# Shaping a minibinder against a GNAT family N-acetyltransferase

An arginine, long and positively charged, sits in a glycine-rich loop of our target, a GNAT family N-acetyltransferase from Bacillaceae. What should a 94-residue binder place around it? Every structure here is predicted, and every binding verdict is computed from those structures rather than measured.

Target sequence: MNFWEREGFTISTEKQYLNLEVIHAFLSGDSYWARGISLDTVKKSIEKSSICFGLYEGNPVKEDAKQVGFARVISDFVRFAWIMDVFVLPEYRGLGLSKWMMETLTEESDLKNVKKMMLCTFDAHRLYEQYGFQSIDDPEIFMQRKK

Starting binder: GVIHFVSPRVREAVEDVLRELAREVNPNARFSDDPDGNLLLEMSVEDYRRLMKAAEEAFENVDEEDERLVRALDSLLNVLYEEAESGPYRYRRQ

Modelled complex:
């Protein structure tokens, strides 16, 4: 069981503790990248993610703890990881929880030796730079296909 | 403008430095309160980015012996980065 505790908060990689309603409400209603996403799409995204990080106030093993943050990762755990849907709920911002979640994610036993980790951010570059991320040198090698 | 939130959990710790830095970025920055005790800041996306940069510079230059200011700036940066990840300046206007 992968659990980390700090100052009354818990991070867990156990998908069984994820609160689908909290995650969906944030992604659909508050995020700039996933506004209007359906509950079914969120559920499937979580099921198909290689590892997810739930952030809780309290301990979800012992009690009905409140989920206050989230991140998910698509990865083969060897060559590539794509980090997505990182958030902390507004009431809990400013407490260093995003830093703690990134620290935990980058040192997690299946992820710490992955060859390349990637994410997208509009304005939080300095947060992620503290964990070894940098802007890509040659963005032209990335291509996209839209449906 | 964009409306940004600072929750009651951290407001006391960051409000003074936030107000000071925001005024340096834009003397016309507008602050208000909501019924839940959140501090609201109305600021353009461009001024918000300048605020983030100003906070980063303040943190880099702070006297490490001034523990209250170090903690206030660290908490402020956490607020600004976490708000930026959620896109406060694009979606909170609705």
């Amino acid at each position: 069981m992968n659990f980390w505790e700090r100052e009354g908060f818990t991070i867990s990689t156990e998908k069984q503790y994820l609160n689908l309603e909290v995650i969906h409400a944030f992604l659909s209603g508050d995020s700039y990248w996933a506004r209007g996403i359906s509950l079914d799409t969120v559920k499937k995204s979580i099921e198909k993610s290689s590892i997810c990080f739930g952030l809780y106030e309290g301990n979800p093993v012992k009690e009905d703890a409140k989920q206050v943050g989230f991140a998910r990762v698509i990865s083969d755990f060897v060559r590539f990881a794509w980090i997505m849907d990182v958030f902390v709920l507004p009431e809990y911002r400013g407490l260093g929880l995003s830093k703690w979640m990134m620290e935990t994610l980058t040192e997690e036993s299946d992820l710490k030796n992955v060859k390349k980790m990637m994410l997208c951010t509009f304005d939080a570059h300095r947060l992620y730079e503290q964990y070894g991320f940098q802007s890509i040198d040659d963005p032209e090698i990335f291509m996209q296909r839209k449906k | 403008g964009v409306i940004h939130f600072v929750s009651p959990r951290v407001r006391e710790a960051v409000e003074d430095v936030l107000r000071e830095l925001a005024r340096e970025v834009n003397p016309n920055a507008r602050f208000s309160d909501d019924p839940d005790g959140n501090l609201l800041l109305e600021m353009s996306v461009e001024d918000y980015r300048r605020l983030m940069k100003a906070a980063e510079e303040a943190f880099e230059n702070v006297d490490e012996e001034d523990e209250r200011l170090v903690r206030a700036l660290d908490s402020l940066l956490n607020v600004l980065y976490e708000e930026a990840e959620s896109g406060p300046y694009r979606y909170r206007r609705q």

That arginine is target R93, and the binder's third helix lies against its loop. All swaps are in the binder, and each design is compared with the best design so far, initially the starting one.

## E to A at position 82, Y to L at 91, R to N at 92

Is this variant expected to strengthen or weaken binding?

Prediction: It weakens binding. In the third helix, binder E82 hydrogen-bonds to target S98 and the backbone of G94 and S98; alanine keeps only a contact with R93. In the tail, L91 gives up tyrosine's contact with target Y32, while N92 gains one with F122. The lost hydrogen bonds are a plausible cause.

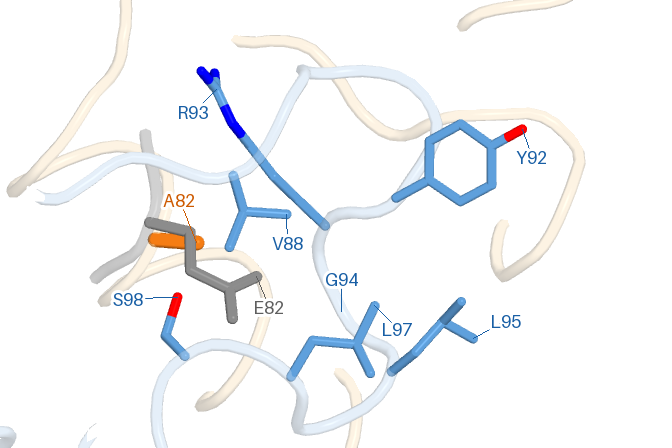
E to A at position 82 near target R93, G94 and S98, with the old side chain gray, the new one orange and target residues blue. Here and below, any dashes link polar atoms that lie close in one sampled model; the text counts only contacts that most of the models share.

## E to L at position 56, Y to L at 81, A to R at 84

Do these swaps damage the interface?

Prediction: Yes, binding likely suffers. Leucine at 56, in the second helix, still touches target R126 but cannot form glutamate's salt bridge. Binder Y81 rests against target A124, R126 and L127, whereas the smaller leucine only grazes that area. Binder R84 trades target D123 for Y32, and the binder shifts.

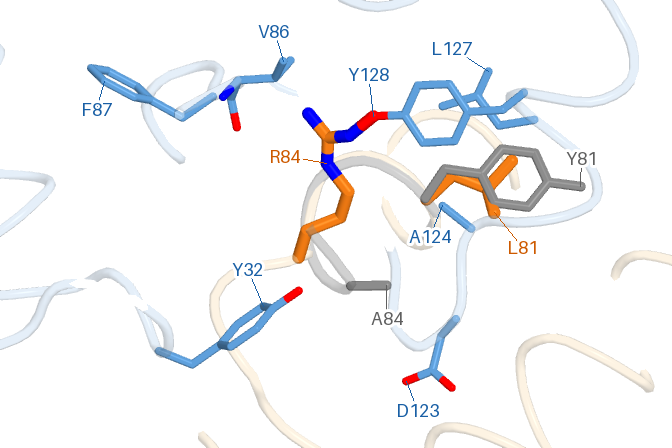
A to R at 84 and Y to L at 81, with target Y32, D123, A124 and L127.

## D to E at position 74, E to P at 82, E to D at 83

Is the binder improved by these swaps?

Prediction: It appears not; binding worsens greatly. No reliable placement emerges, so the new contacts are unknown. Originally, binder D74 and E83 form salt bridges with target K99 and R93. Both swaps there preserve charge, while proline removes the hydrogen-bonding side chain at 82 and may distort the helix.

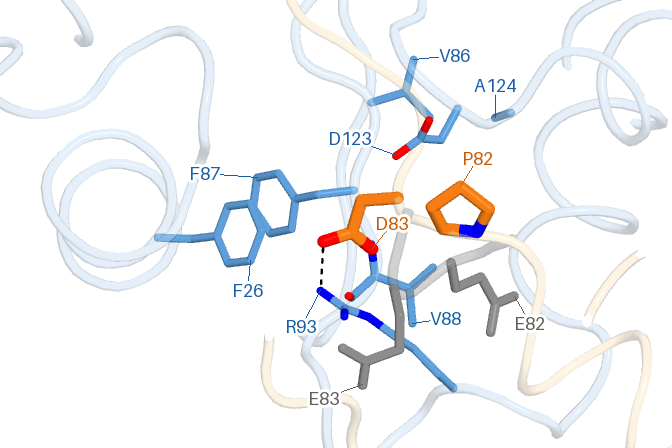
E to P at 82 and E to D at 83, with target F87, V88 and R93.

## E to L at position 60, E to D at 82, A to G at 84

Tighter, looser or the same binding?

Prediction: Much looser. Again the complex cannot be modelled with confidence. Leucine cannot replace binder E60's salt bridge to target R126, aspartate at 82 may be too short to reach the loop backbone, and glycine may loosen the helix beside target D123.

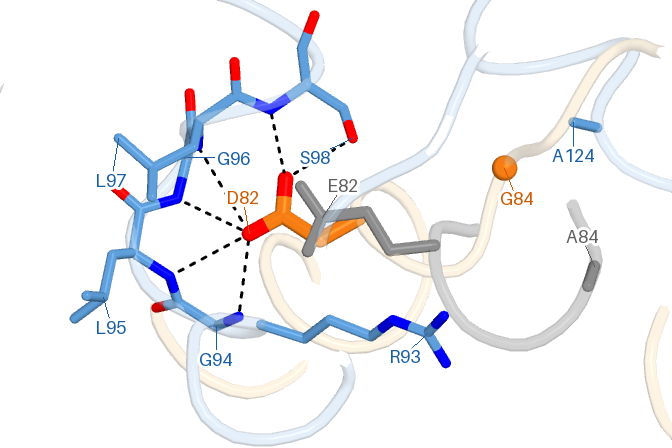
E to D at 82 and A to G at 84, with target R93, G94, S98 and A124.

## N to L at position 78, S to Y at 86, R to D at 92

What is the verdict on these swaps?

Prediction: Detrimental. Binder N78 touches target G94 and G96 and hydrogen-bonds to K99; leucine keeps only G94. Tyrosine at 86 spreads across target V86, F87 and V88 but loses serine's hydrogen bond to R93. Position 92 stays clear, and binder D74's salt bridge disappears. The added bulk apparently cannot repay the lost polar bonds.

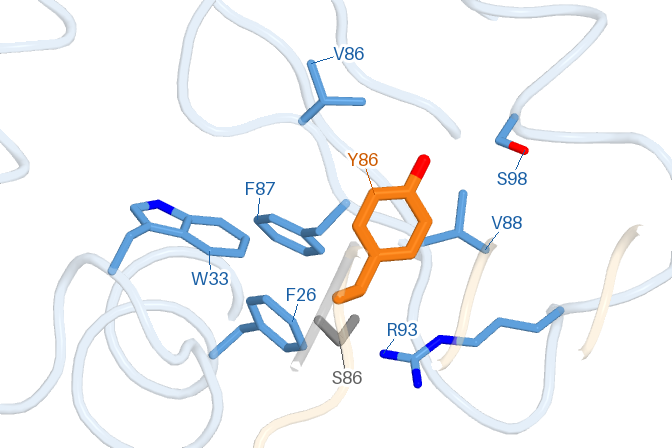
S to Y at 86, with target V86, F87, V88 and R93.

## E to Q at position 83, E to A at 85, P to D at 88

Do these swaps weaken the interaction?

Prediction: No, it tightens. Binder Q83 still touches target R93 but loses the salt bridge. That bridge now comes from D88 in the tail, which also meets target F26 and D30, where proline made no lasting contact. Alanine at 85 gives up hydrogen bonds to target T121 and Y128 and sits lightly among W33, V86 and L127.

Moving a charge away from greasy neighbours while supplying a new partner for R93 may explain the gain, though no swap is tested alone. All three carry forward as the best design so far.

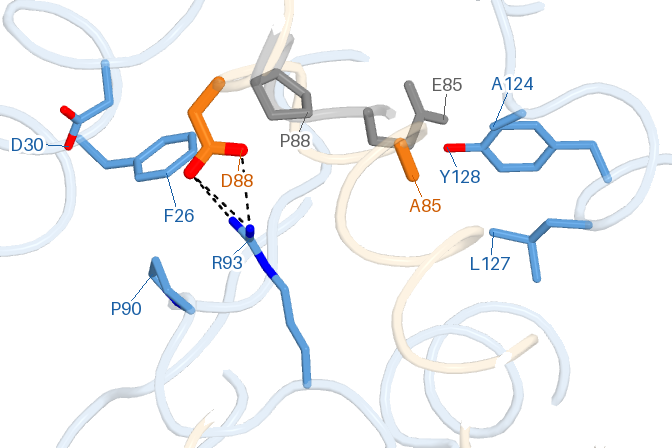
E to A at 85 and P to D at 88, with target F26, D30, R93 and Y128.

## E to W at position 82, A to Y at 85, S to E at 86

Should we expect stronger or weaker binding?

Prediction: Far weaker, with no trustworthy pose. In the best design so far, binder E82 bonds to the backbone of target G94, L97 and S98, and S86 to that of V88. Large rings at 82 and 85 probably crowd the site, and glutamate at 86 would bring charge against target F26 and F87.

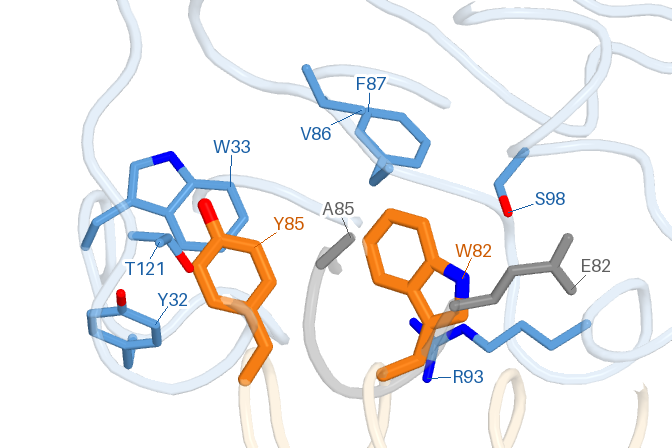
E to W at 82 and A to Y at 85, with target W33, R93 and S98.

## V to T at position 10, S to V at 86, Q to Y at 94

Is the interface harmed here?

Prediction: Yes, binding likely suffers. Binder T10 keeps valine's contacts with target G94 and L95, and binder position 94 remains clear. Valine at 86 adds contact with target W33 but has no hydroxyl for the V88 backbone, and binder D88 leaves target F26 and D30. Position 86 seems to suit something small and polar.

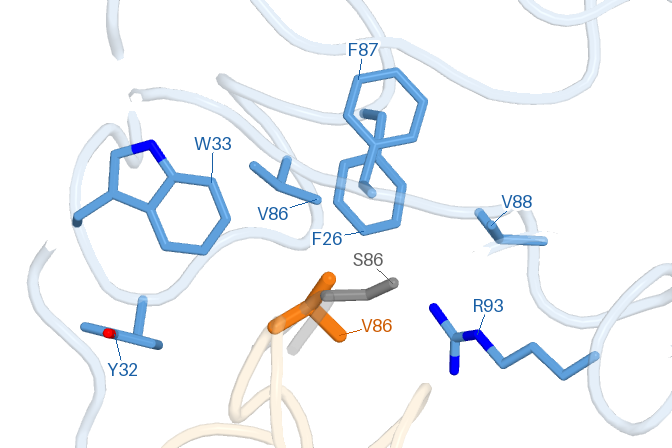
S to V at 86, with target F26, W33, F87 and V88.

## F to H at position 5, S to A at 75, R to K at 92

Does this make a better binder?

Prediction: It appears not; little changes. In the first strand, histidine keeps phenylalanine's contact with target P90 but loses E91. Either residue at 75 only brushes target G94, and 92 stays clear. Binder E60 regains a lapsed salt bridge to target R126. These swaps are not kept.

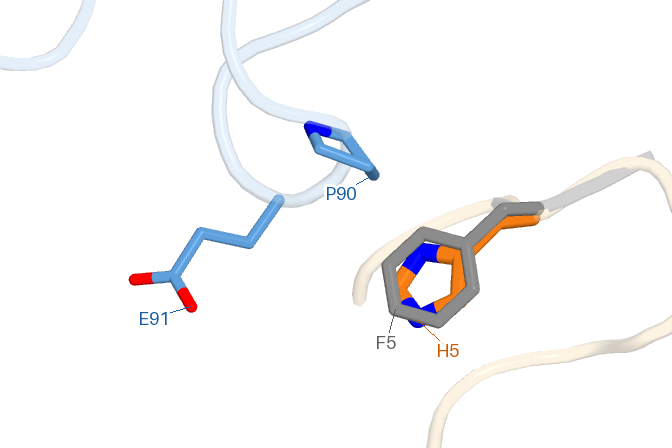
F to H at 5, with target P90 and E91.

## G to F at position 87, D to L at 88, Q to W at 94

Is binding tighter, looser or unchanged?

Prediction: Looser. Binder L88 cannot keep aspartate's salt bridge to target R93 and lies against D123 instead. Binder F87 loses glycine's light contact with target D30, Y32 and W33, while W94 just skims Y32. The binder shifts, suggesting that the tail's fit needs charge or flexibility more than greasy bulk.

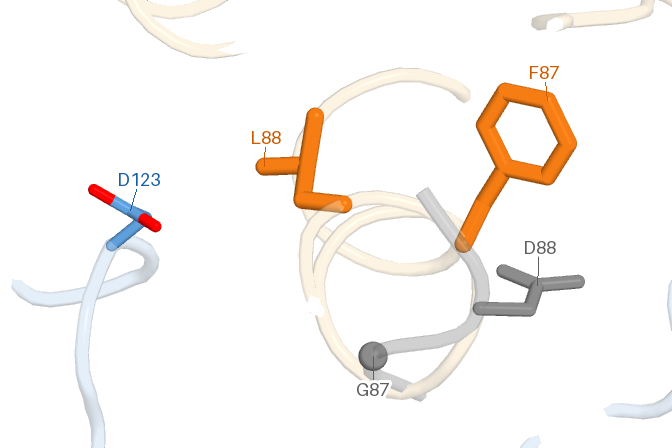
D to L at 88 and G to F at 87, with target D123 and the old binder laid onto the new pose.

## H to L at position 4, P to K at 8, N to G at 28

And the verdict here?

Prediction: Beneficial. None of these strand and loop positions steadily touches the target, before or after. Binder E60's bridge to target R126 returns, but it also returns in the preceding design with H5, without benefit, so the contacts do not explain the gain. All three swaps join the best design so far.

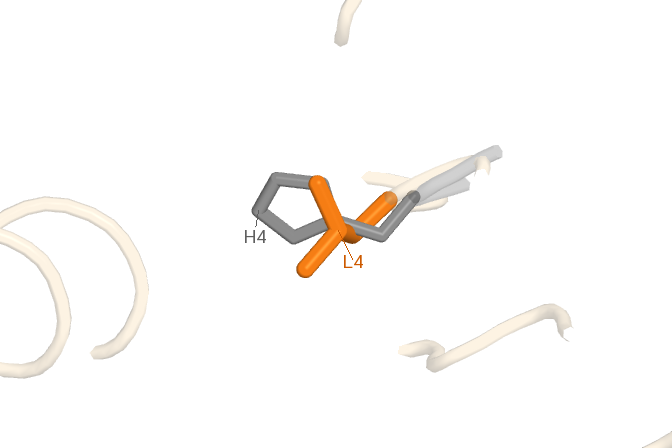
H to L at 4, with no target residue close enough to draw.

## R to E at position 9, E to F at 82, G to N at 87

Is the interaction weakened?

Prediction: Yes, severely, and no dependable complex emerges. Binder R9, in a loop, forms a salt bridge with target E57, which glutamate would repel. Phenylalanine cannot supply binder E82's hydrogen bonds, and asparagine may disturb binder G87's backbone bond to target Y32.

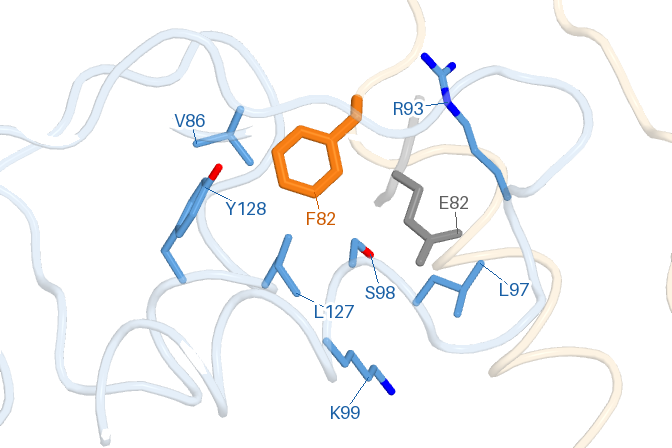
E to F at 82, with target R93, L97 and S98.

## R to K at position 9, E to H at 82, A to H at 84

Does this variant strengthen or weaken binding?

Prediction: It weakens binding greatly. Binder K9 keeps target Y92 but loses arginine's bonds to E57 and E91. Binder H82 bonds to target S98 but no longer to the loop backbone. Binder H84 gains a hydrogen bond to target D123, yet the pose moves and binder R49 and M52 leave D123. The new bonds apparently do not compensate.

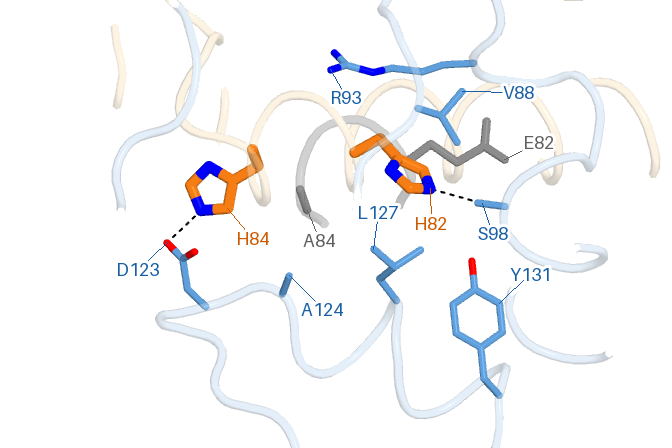
E to H at 82 and A to H at 84, with target R93, S98 and D123.

## E to R at position 56, D to Q at 74, E to A at 82

Do these changes damage the interface?

Prediction: Yes, binding likely suffers badly, and the pose is uncertain. Three acids vanish: binder E56 paired with target R126, D74 paired with K99, and E82 held the loop. The earlier A82 design retains a pose, so the other swaps probably add to the harm.

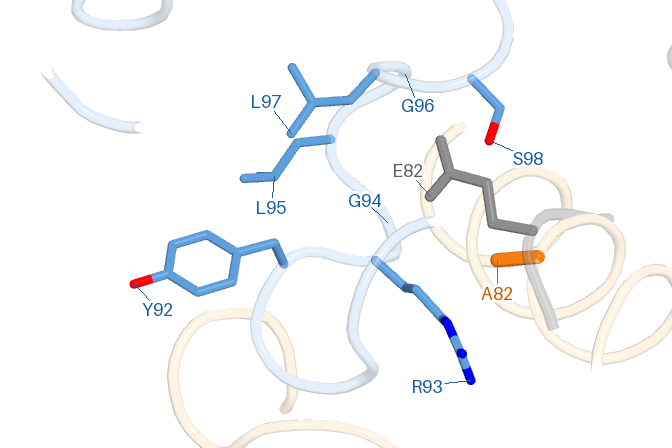
E to A at 82, with target R93, G94, L97 and S98 and the variant laid onto the earlier design's pose.

## A to L at position 13, R to E at 71, Y to R at 89

Is the binder improved?

Prediction: It appears not; binding stays about the same. Helical positions 13 and 71 stay off the target. Binder Y89 touches target Y32 and hydrogen-bonds to D123; arginine instead makes a backbone bond with D30 and approaches the like-charged R35. Some second-helix contacts lapse too, so why binding holds is unclear. The swaps are not kept.

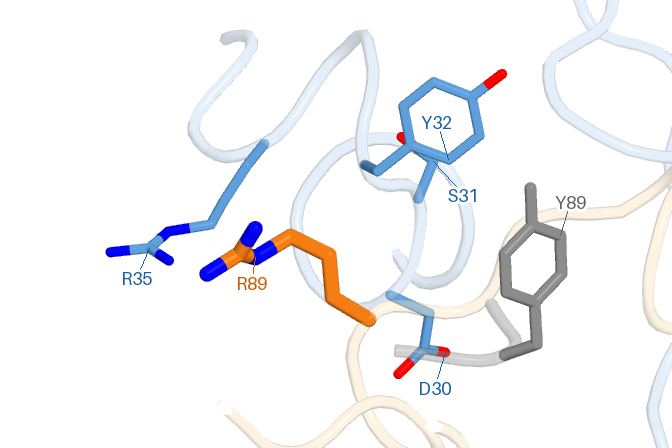
Y to R at 89, with target D30, Y32 and R35 and the old binder laid onto the new pose.

## E to M at position 56, E to R at 82, Y to D at 89

Tighter, looser or the same?

Prediction: Much looser, without a credible placement. Methionine forfeits binder E56's bridge to target R126. Arginine at 82 would bring positive charge beside target R93, and aspartate at 89 negative charge beside D123, both probably unwelcome.

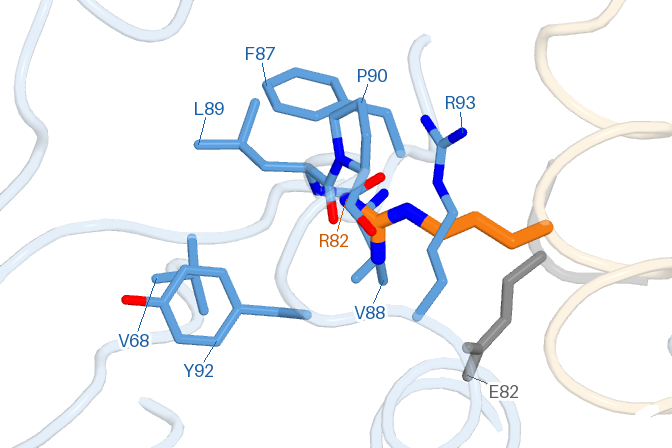
E to R at 82, with target V88, Y92 and R93.

## What does this target want?

The overall best design carries L4, K8, G28, Q83, A85 and D88. It is predicted to bind far better than the starting binder, with a confidently modelled interface.

Final binder: GVILFVSKRVREAVEDVLRELAREVNPGARFSDDPDGNLLLEMSVEDYRRLMKAAEEAFENVDEEDERLVRALDSLLNVLYEQAASGDYRYRRQ

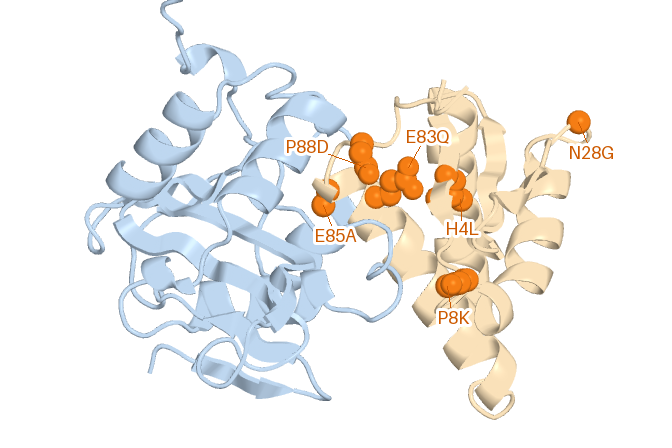
The final complex, target pale blue and binder pale orange, with side chains that differ from the start as orange spheres.

The predictions favor glutamate at binder position 82, where its carboxylate can accept hydrogen bonds from the backbone of target G94, L97 and S98. Every design replacing it fares worse, though always with other swaps alongside.

They also favor matched charges: binder D88 with target R93, E56 with R126, D74 with K99, and R9 with E57. Binder N78 adds a hydrogen bond to target K99, and Y81 provides a broad ring against R126 and L127. Small residues suit binder positions 84 to 87, with serine at 86 bonding to the target backbone, while 5 and 89 appear more tolerant. The changes to avoid, by these predictions, are bulk in that small-residue stretch, reversed charges at the salt bridges, and greasy side chains in place of polar anchors.